# Interface edits in a minibinder against a DUF4845 protein

The target was a bacterial DUF4845 domain-containing protein, or possibly one domain of it. Its site was a long, mostly helical surface with a nonpolar middle and charged residues at either end. The starting binder had 79 residues and met this surface with two helices joined by a loop.

Target sequence: MYRDPSACAARHGERGGARLKFLIVAALIATAAYAGYQYVPVAYNAYLFRDFMQESVDKAVALNHNGDWVREQLSKSAGEYGVPQTAKITPSQSDGSHAEVRVQFTRDIPLLPGYTYQYEFDHTAKSREVIVH

Starting binder: SPHAMARMIRRARKAAKLKELLKGFFKTLFSLYKEAYRAYKAGNDSDEKWMSLIKKTIKALKDFFKQHMEILEEPDHHQ

The predicted pose of the binder on its target:
Amino acid sequence: MYRDPSACAARHGERGGARLKFLIVAALIATAAYAGYQYVPVAYNAYLFRDFMQESVDKAVALNHNGDWVREQLSKSAGEYGVPQTAKITPSQSDGSHAEVRVQFTRDIPLLPGYTYQYEFDHTAKSREVIVH
Amino acid sequence: SPHAMARMIRRARKAAKLKELLKGFFKTLFSLYKEAYRAYKAGNDSDEKWMSLIKKTIKALKDFFKQHMEILEEPDHHQ
Repeated sequence: MYRDPSACAARHGERGGARLKFLIVAALIATAAYAGYQYVPVAYNAYLFRDFMQESVDKAVALNHNGDWVREQLSKSAGEYGVPQTAKITPSQSDGSHAEVRVQFTRDIPLLPGYTYQYEFDHTAKSREVIVH
Repeated sequence: SPHAMARMIRRARKAAKLKELLKGFFKTLFSLYKEAYRAYKAGNDSDEKWMSLIKKTIKALKDFFKQHMEILEEPDHHQ
């Protein structure tokens, strides 16, 4: 097949079209990877914090602690789970054998360049009644 | 304590599922990158091809978020 140096230069215009489309797709792929990478730690830490809330209310009942104790435990560890200082921690105790706590906050996750997703956390943990052996 | 052990196992299982999901997600993105690069090297200027790659990338991200939430919201097994 004949190759013309001038045809090579003219084909840069056509390859410029494929080059641009490739750059757009590559940027989209990189952005998707970034979003996944940013979201996973936040969501997993929220899961761990829900588990910690459950542990704290169960301990409060087992050790006869009040709701202020639960709030203190959650506040001390909040930073480890990425829970902001502005989080609303609402303890509640309906009787001496039950404890409950509700935590509410929002957290901004930079999922994409120029786009921040507002992750909302609202979870209530209640002490467990029975320990099965 | 048995309760501390059960929590550690549950957390480890969830972490393992999320790790595998993340690995699969990045493998999918890398495969899409390779497909895009091959199309670029071939000089493929077809709008159909490049729109397909865009759609596949968006679907991969949507599927990833859906599956990630399903893993975190999955009820824990009680032994």

All structures and binding changes described here were predicted by computation, and none was observed experimentally. Each candidate was made from the running best and compared with it.

## The target's helical face

Carrying I54V, the complex appeared as stable in the prediction as that of the starting design. In binder helix 2, Ile54 had rested against target Val25 and Leu28, whereas the shorter valine reached only Leu28. The lost contact seemed to cost little, and the edit was not retained.

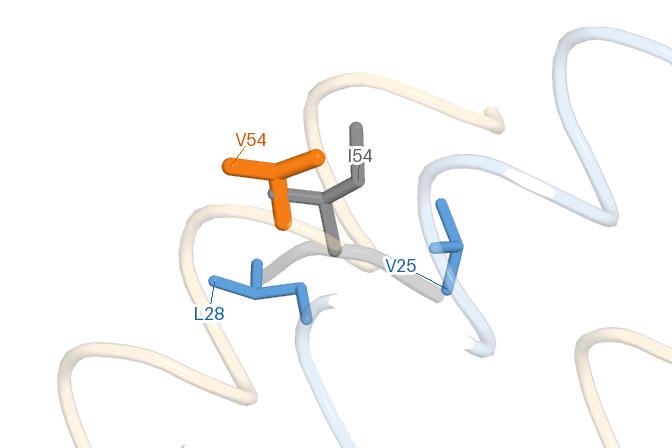
I54V beside target Val25 and Leu28, with the old side chain in gray, the new one in orange and target residues in blue. In every panel, a dashed line is a polar contact in that particular model; the text counts only contacts that most of the models share.

D47K was predicted to be indistinguishable in binding from the running best. Binder Asp47, early in helix 2, had formed a salt bridge with target Lys21, while the lysine made no lasting target contact. The bridge therefore appeared dispensable, although with nothing gained, Asp47 stayed.

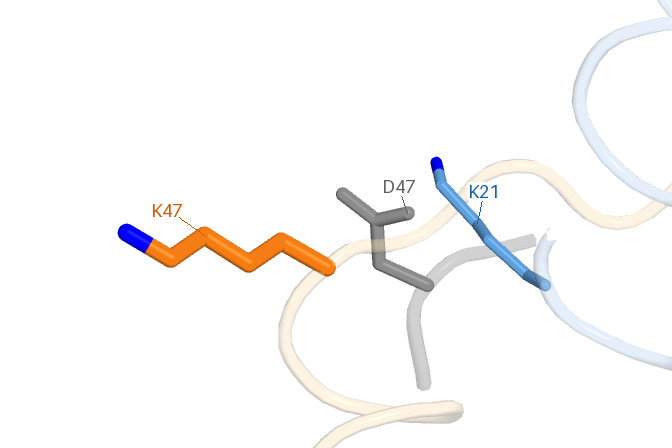
D47K beside target Lys21.

Y40W with D45N, set against the running best, gave a tie in predicted binding. In helix 1, the larger tryptophan kept the tyrosine's contacts with target Arg19 and Phe22 and added Ala18. In the loop, the neutral asparagine lost the salt bridge to target Lys21 and hydrogen-bonded to the target backbone at Glu14 instead of Ala18. Neither edit was kept.

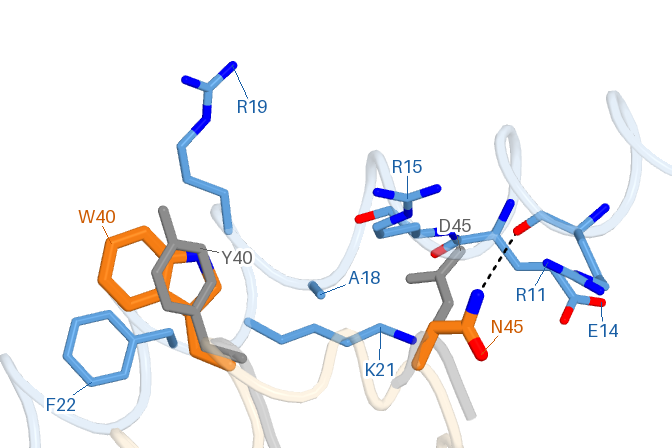
Y40W and D45N among target residues including Glu14, Ala18, Arg19, Lys21 and Phe22.

The H68T variant's predicted grip on the target was tighter than before. Binder His68, in helix 2, had touched target Tyr39, Val40 and Ala43, and threonine kept only Tyr39. However, binder Leu61, Met69 and Leu72 gained contacts with target Ala35, Tyr39 and Tyr44, respectively, suggesting that the smaller residue let the helix settle more closely. H68T was carried forward.

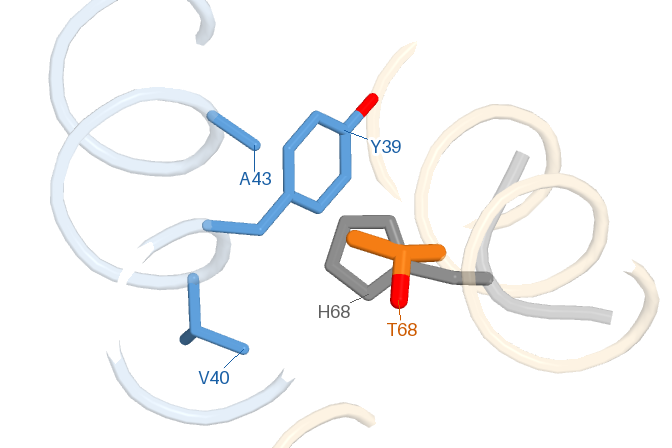
H68T beside target Tyr39, Val40 and Ala43.

With L32V, the modelled complex looked as stable as the running best. Binder Leu32, in helix 1, had only grazed target Ile29, and valine packed against it. Elsewhere, binder Phe25 gained target Ala33 while binder Ile54 lost target Val25. These small adjustments brought no clear benefit, and the edit was set aside.

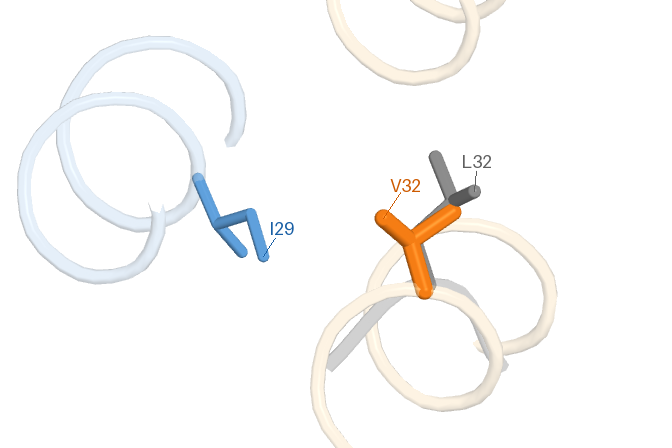
L32V beside target Ile29.

F64N with F65M was predicted to bind more tightly than the running best. In helix 2, Asn64 largely gave up the phenylalanine's packing against target Gly36 and Val40, while Met65 preserved contacts with target Tyr39 and Leu111 and also reached Tyr117. Binder Leu22 gained contact with target Val40. A flexible methionine may have fitted better beside the target's strands, or removing a ring may have eased crowding. Both edits were carried forward, their separate effects unknown.

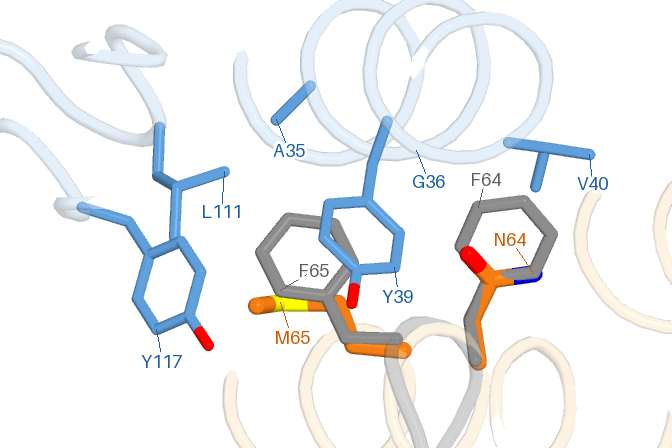
F64N and F65M among target residues including Gly36, Tyr39, Val40, Leu111 and Tyr117.

## Around target Tyr47 and Asp51

Between the candidate with R11H and E35Q and the running best, computed binding was a tie. Binder Arg11, in helix 1, had formed salt bridges with target Asp51 and Glu55. Histidine instead hydrogen-bonded to target Tyr47 and Asp51 while still touching Leu48, and binder Arg7 gained a possibly compensating bridge to target Asp51. Binder position 35 had no persistent target contact in either form. Neither edit was adopted.

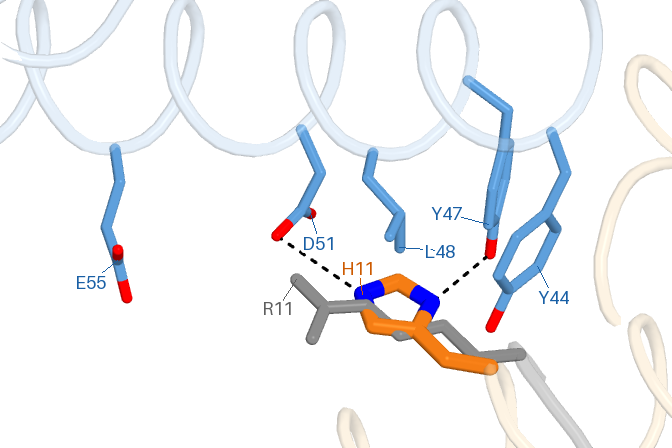
R11H with target Tyr44, Tyr47, Leu48, Asp51 and Glu55.

The modelled grip of the variant with R10D and F26Y was no tighter or looser than before. In helix 1, Asp10 lost the arginine's hydrogen bond to target Tyr47 and salt bridge to Asp51. Binder Tyr26 added a hydrogen bond to the backbone of target Ala33 but lost the phenylalanine's contact with Tyr37. Binder Asp76 newly engaged target Tyr47, perhaps offsetting the losses. The pair was not retained.

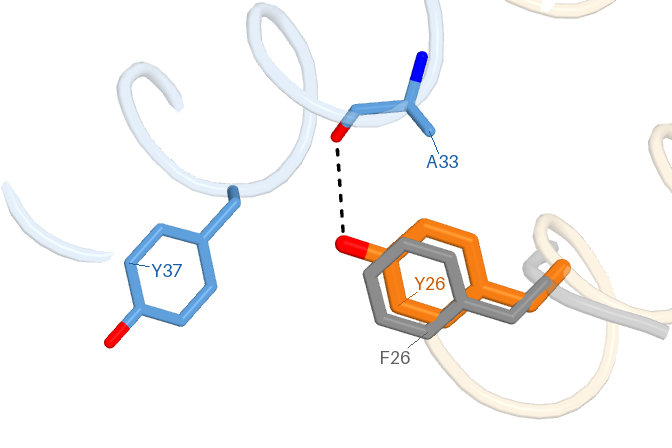
F26Y beside target Ala33 and Tyr37.

Carrying D47F and L72E, the predicted complex appeared far less stable than the running best. Binder Leu72, in helix 2, had nestled against target Ala43, Tyr44 and Tyr47, whereas glutamate only brushed Tyr44 and Leu48. Binder Phe47 could not bridge to target Lys21. The binder also shifted, and its Arg11 lost contacts with target Tyr44, Leu48 and Asp51. Since D47K had been tolerated, placing a charge on a nonpolar patch was the likelier cause, although L72E was not tested alone. Both edits were discarded.

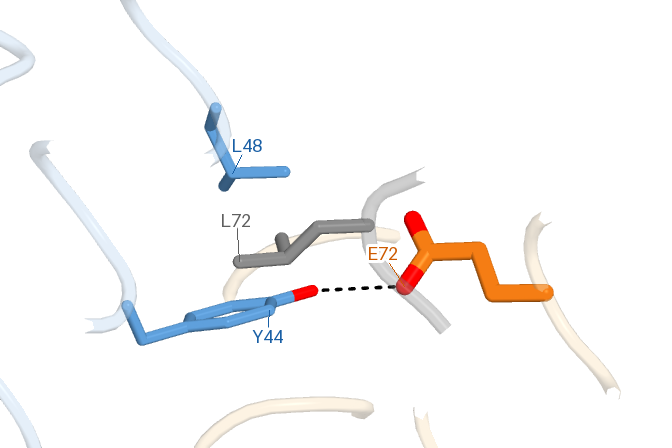
L72E near target Tyr44 and Leu48, with the old binder superimposed on the new pose.

R11H alone was expected to bind about as well as the running best. Histidine again traded the arginine's salt bridges for a hydrogen bond to target Asp51 and packing against Tyr47 and Asp51, while binder Arg7 again paired with that aspartate. Arginine thus seemed unnecessary at binder position 11, but the running best was unchanged.

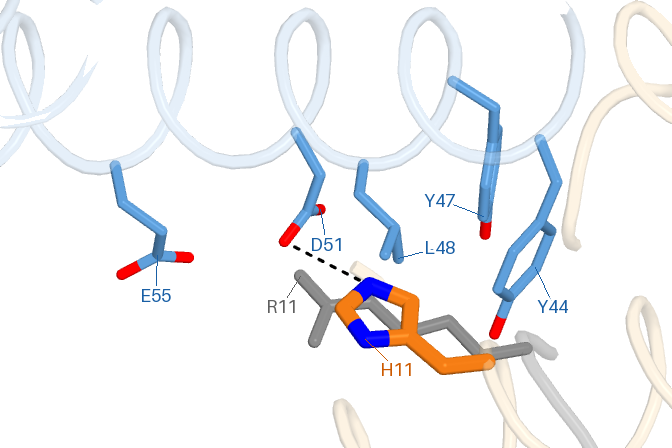
R11H among target Tyr44, Tyr47, Leu48, Asp51 and Glu55.

## The binder's loop and flanking helices

D45E with W50I, compared with the running best, produced a draw in predicted binding. In the loop, Glu45 touched target Ala18 in place of the aspartate's polar contacts with Lys21. In helix 2, Ile50 still met target Lys21 and Val25 but lacked the tryptophan's reach to Phe22. Other binder residues already covered that ring, which may explain the tolerance. Neither edit was kept.

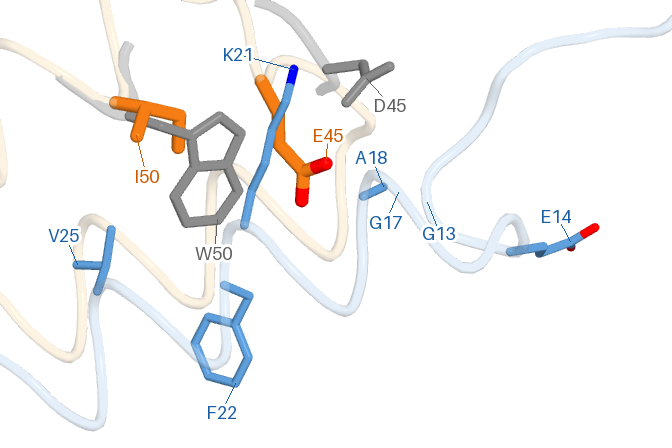
D45E and W50I among target residues including Ala18, Lys21, Phe22 and Val25.

The variant with A15I and N44Y had much the same computed hold on the target as before. In helix 1, Ile15 lay against target Tyr44 as alanine had, although the backbone of binder Arg11 lost its hydrogen bond to that tyrosine. Loop position 44 of the binder only skimmed target Ala18 in either form. The added bulk found no new partner and was not retained.

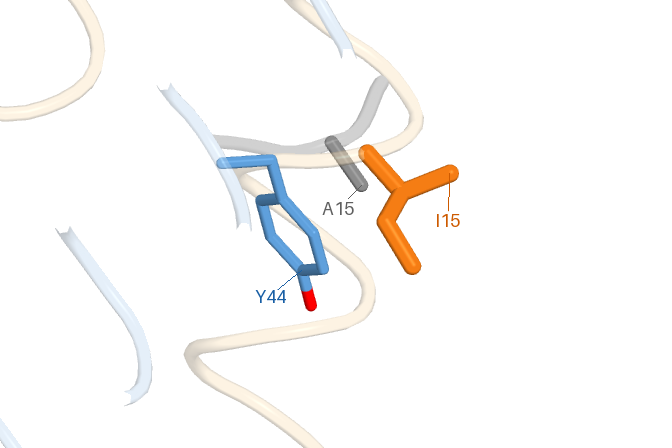
A15I beside target Tyr44.

With Y40K and L72W, the modelled complex looked much less stable than the running best. Binder Lys40 still contacted target Arg19 and Phe22, while binder Trp72 kept target Ala43 and Tyr47 but lost Tyr44. The salt bridge from binder Arg7 to target Glu55 disappeared, as did the hydrogen bond from the binder's Arg11 backbone to target Tyr44. The bulky indole may have disturbed this end of the interface, though a cost from Y40K could not be excluded. The pair was discarded.

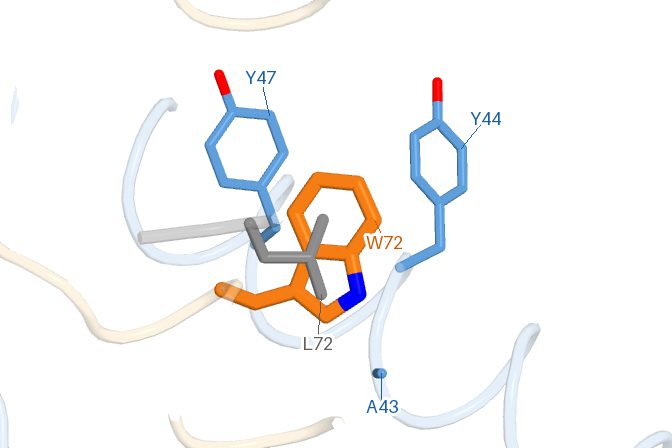
L72W beside target Ala43, Tyr44 and Tyr47.

## The nonpolar middle and its polar border

K14L with L61I was predicted to bind more loosely than the running best. In helix 1, Leu14 leaned on target Tyr47 as lysine had. In helix 2, Ile61 kept target Ala32 but exchanged Ala35 for Leu112, and binder Met69 lost target Tyr39. Branching close to the backbone may have altered how the helix sat, but the edits were not separated. Neither was kept.

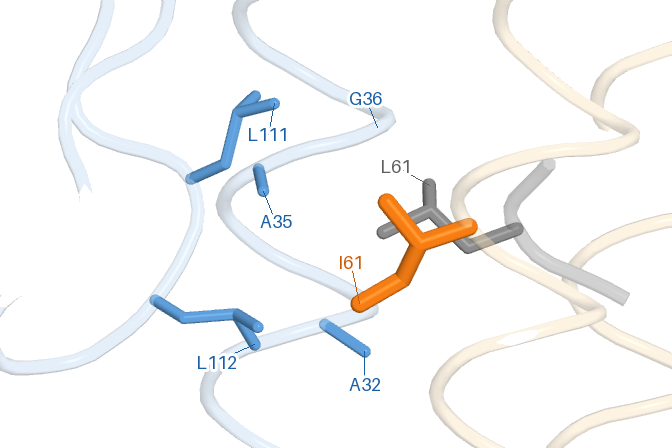
L61I with target Ala32, Ala35, Gly36, Leu111 and Leu112.

For L22S with T68L, the advantage in predicted binding went to the running best. In helix 1, the small, polar Ser22 scarcely reached target Val40, which leucine had covered. Binder Leu68 met target Tyr39 and Ala43 instead of Tyr39 and Val40, and binder Leu18 also lost that valine. Uncovering this nonpolar spot was a plausible cause, to which either edit could have contributed. Both were dropped.

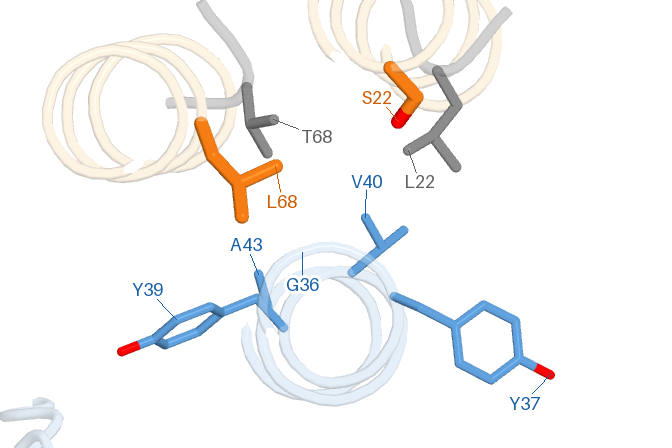
L22S and T68L with target Gly36, Tyr37, Tyr39, Val40 and Ala43.

The predicted grip of the variant with R11K and N44A was neither firmer nor weaker than before. Binder Lys11 preserved the contact with target Leu48 and the salt bridge to Asp51, but not the bridge to Glu55, which again seemed dispensable. Binder Ala44, like the asparagine, hardly touched target Ala18. The edits were not adopted.

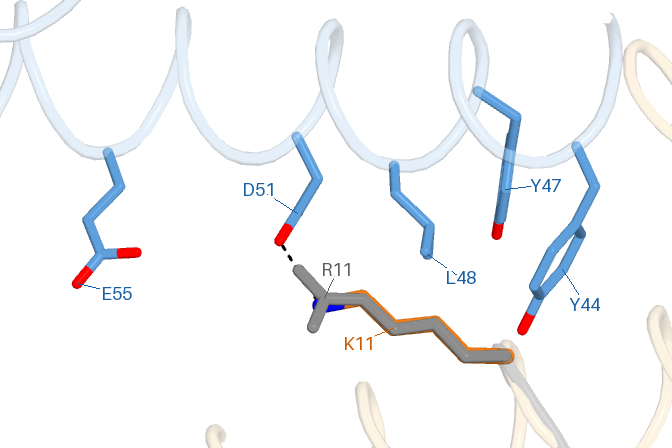
R11K with target Tyr44, Tyr47, Leu48, Asp51 and Glu55.

Carrying F25V and A36R, the computed complex appeared far less stable than the running best. In helix 1, Phe25 had spread over target Ala32, Ala33 and Gly36, whose small size leaves room for a ring, whereas valine held no stable contact. Binder Arg36 only grazed target Phe22, against which alanine had fitted. Each edit removed nonpolar packing, so either or both could have been responsible, and both were discarded.

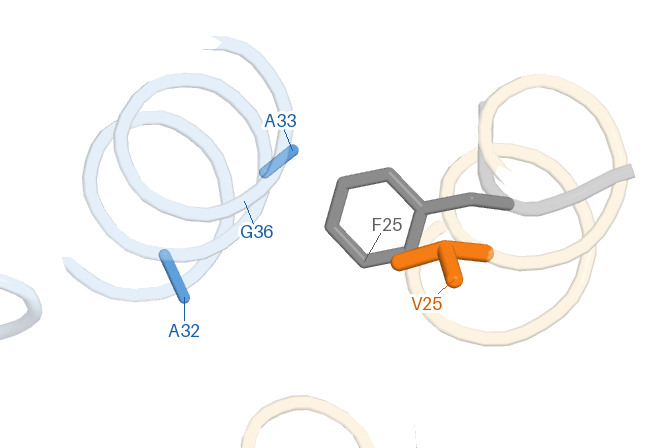
F25V beside target Ala32, Ala33 and Gly36.

R11Q with M69E was expected to bind more tightly than the running best. Binder Gln11 kept the contacts with target Tyr44 and Leu48 and replaced the arginine's salt bridges with a hydrogen bond to Asp51. In helix 2, Glu69 hydrogen-bonded to target Tyr39, where methionine had simply packed. Other substitutions at position 11 had given ties, which hinted at a benefit from the bond to target Tyr39, but neither edit was isolated. Both were retained.

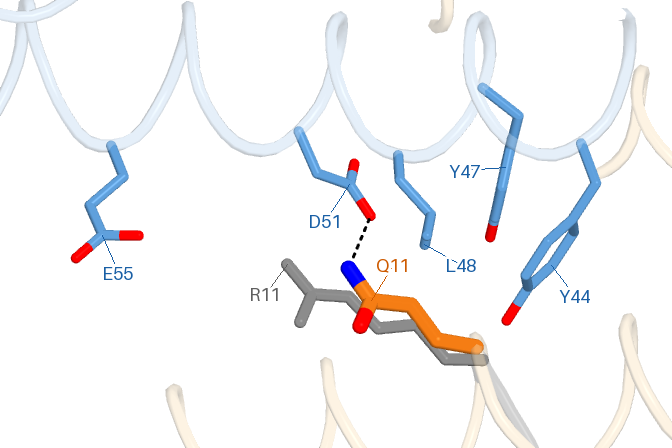
R11Q with target Tyr44, Tyr47, Leu48, Asp51 and Glu55.

## The whole interface

The best design overall combined R11Q, F64N, F65M, H68T and M69E. Its predicted binding was far better than that of the starting design, and its interface was modelled with confidence.

Final binder: SPHAMARMIRQARKAAKLKELLKGFFKTLFSLYKEAYRAYKAGNDSDEKWMSLIKKTIKALKDNMKQTEEILEEPDHHQ

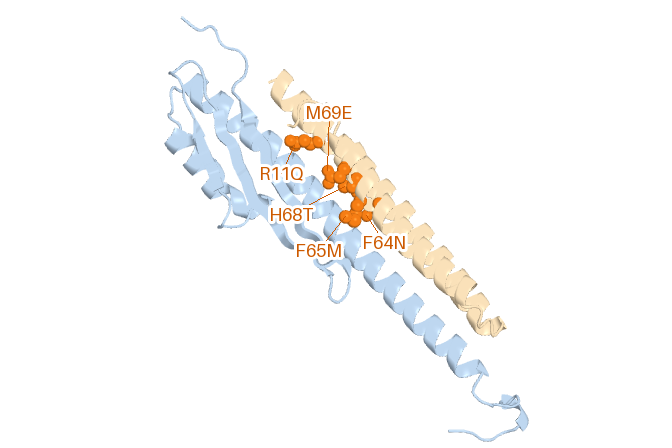
The final complex, with the target in pale blue, the binder in pale orange and side chains that differ from the start as orange spheres.

The predictions favored continuous nonpolar cover of the target's helical face. Binder Phe25, Phe26, Leu29 and Leu61 lay over the small residues from target Ala32 to Gly36, and binder Leu18 and Leu22 covered target Val40. Binder Leu72 fitted against target Ala43, Tyr44 and Tyr47, while binder Ala36 and neighboring aromatic residues surrounded target Phe22. Near target Tyr39, the favored binder had a small threonine at 68, with asparagine at 64 and a flexible methionine at 65 replacing the aromatic rings. It also had a hydrogen-bonding glutamate at 69, introduced together with glutamine at 11.

Individual salt bridges mattered less in the predictions: binder position 47 tolerated charge reversal, and position 11 accepted several polar side chains able to reach target Asp51. The changes to avoid, all inferred from paired edits, were charge or great bulk at binder position 72, smaller residues at 22 and 25, and a long, charged residue at 36. K14L, Y40K, D47F, L61I and T68L also warranted caution, having appeared only in candidates with weaker predicted binding.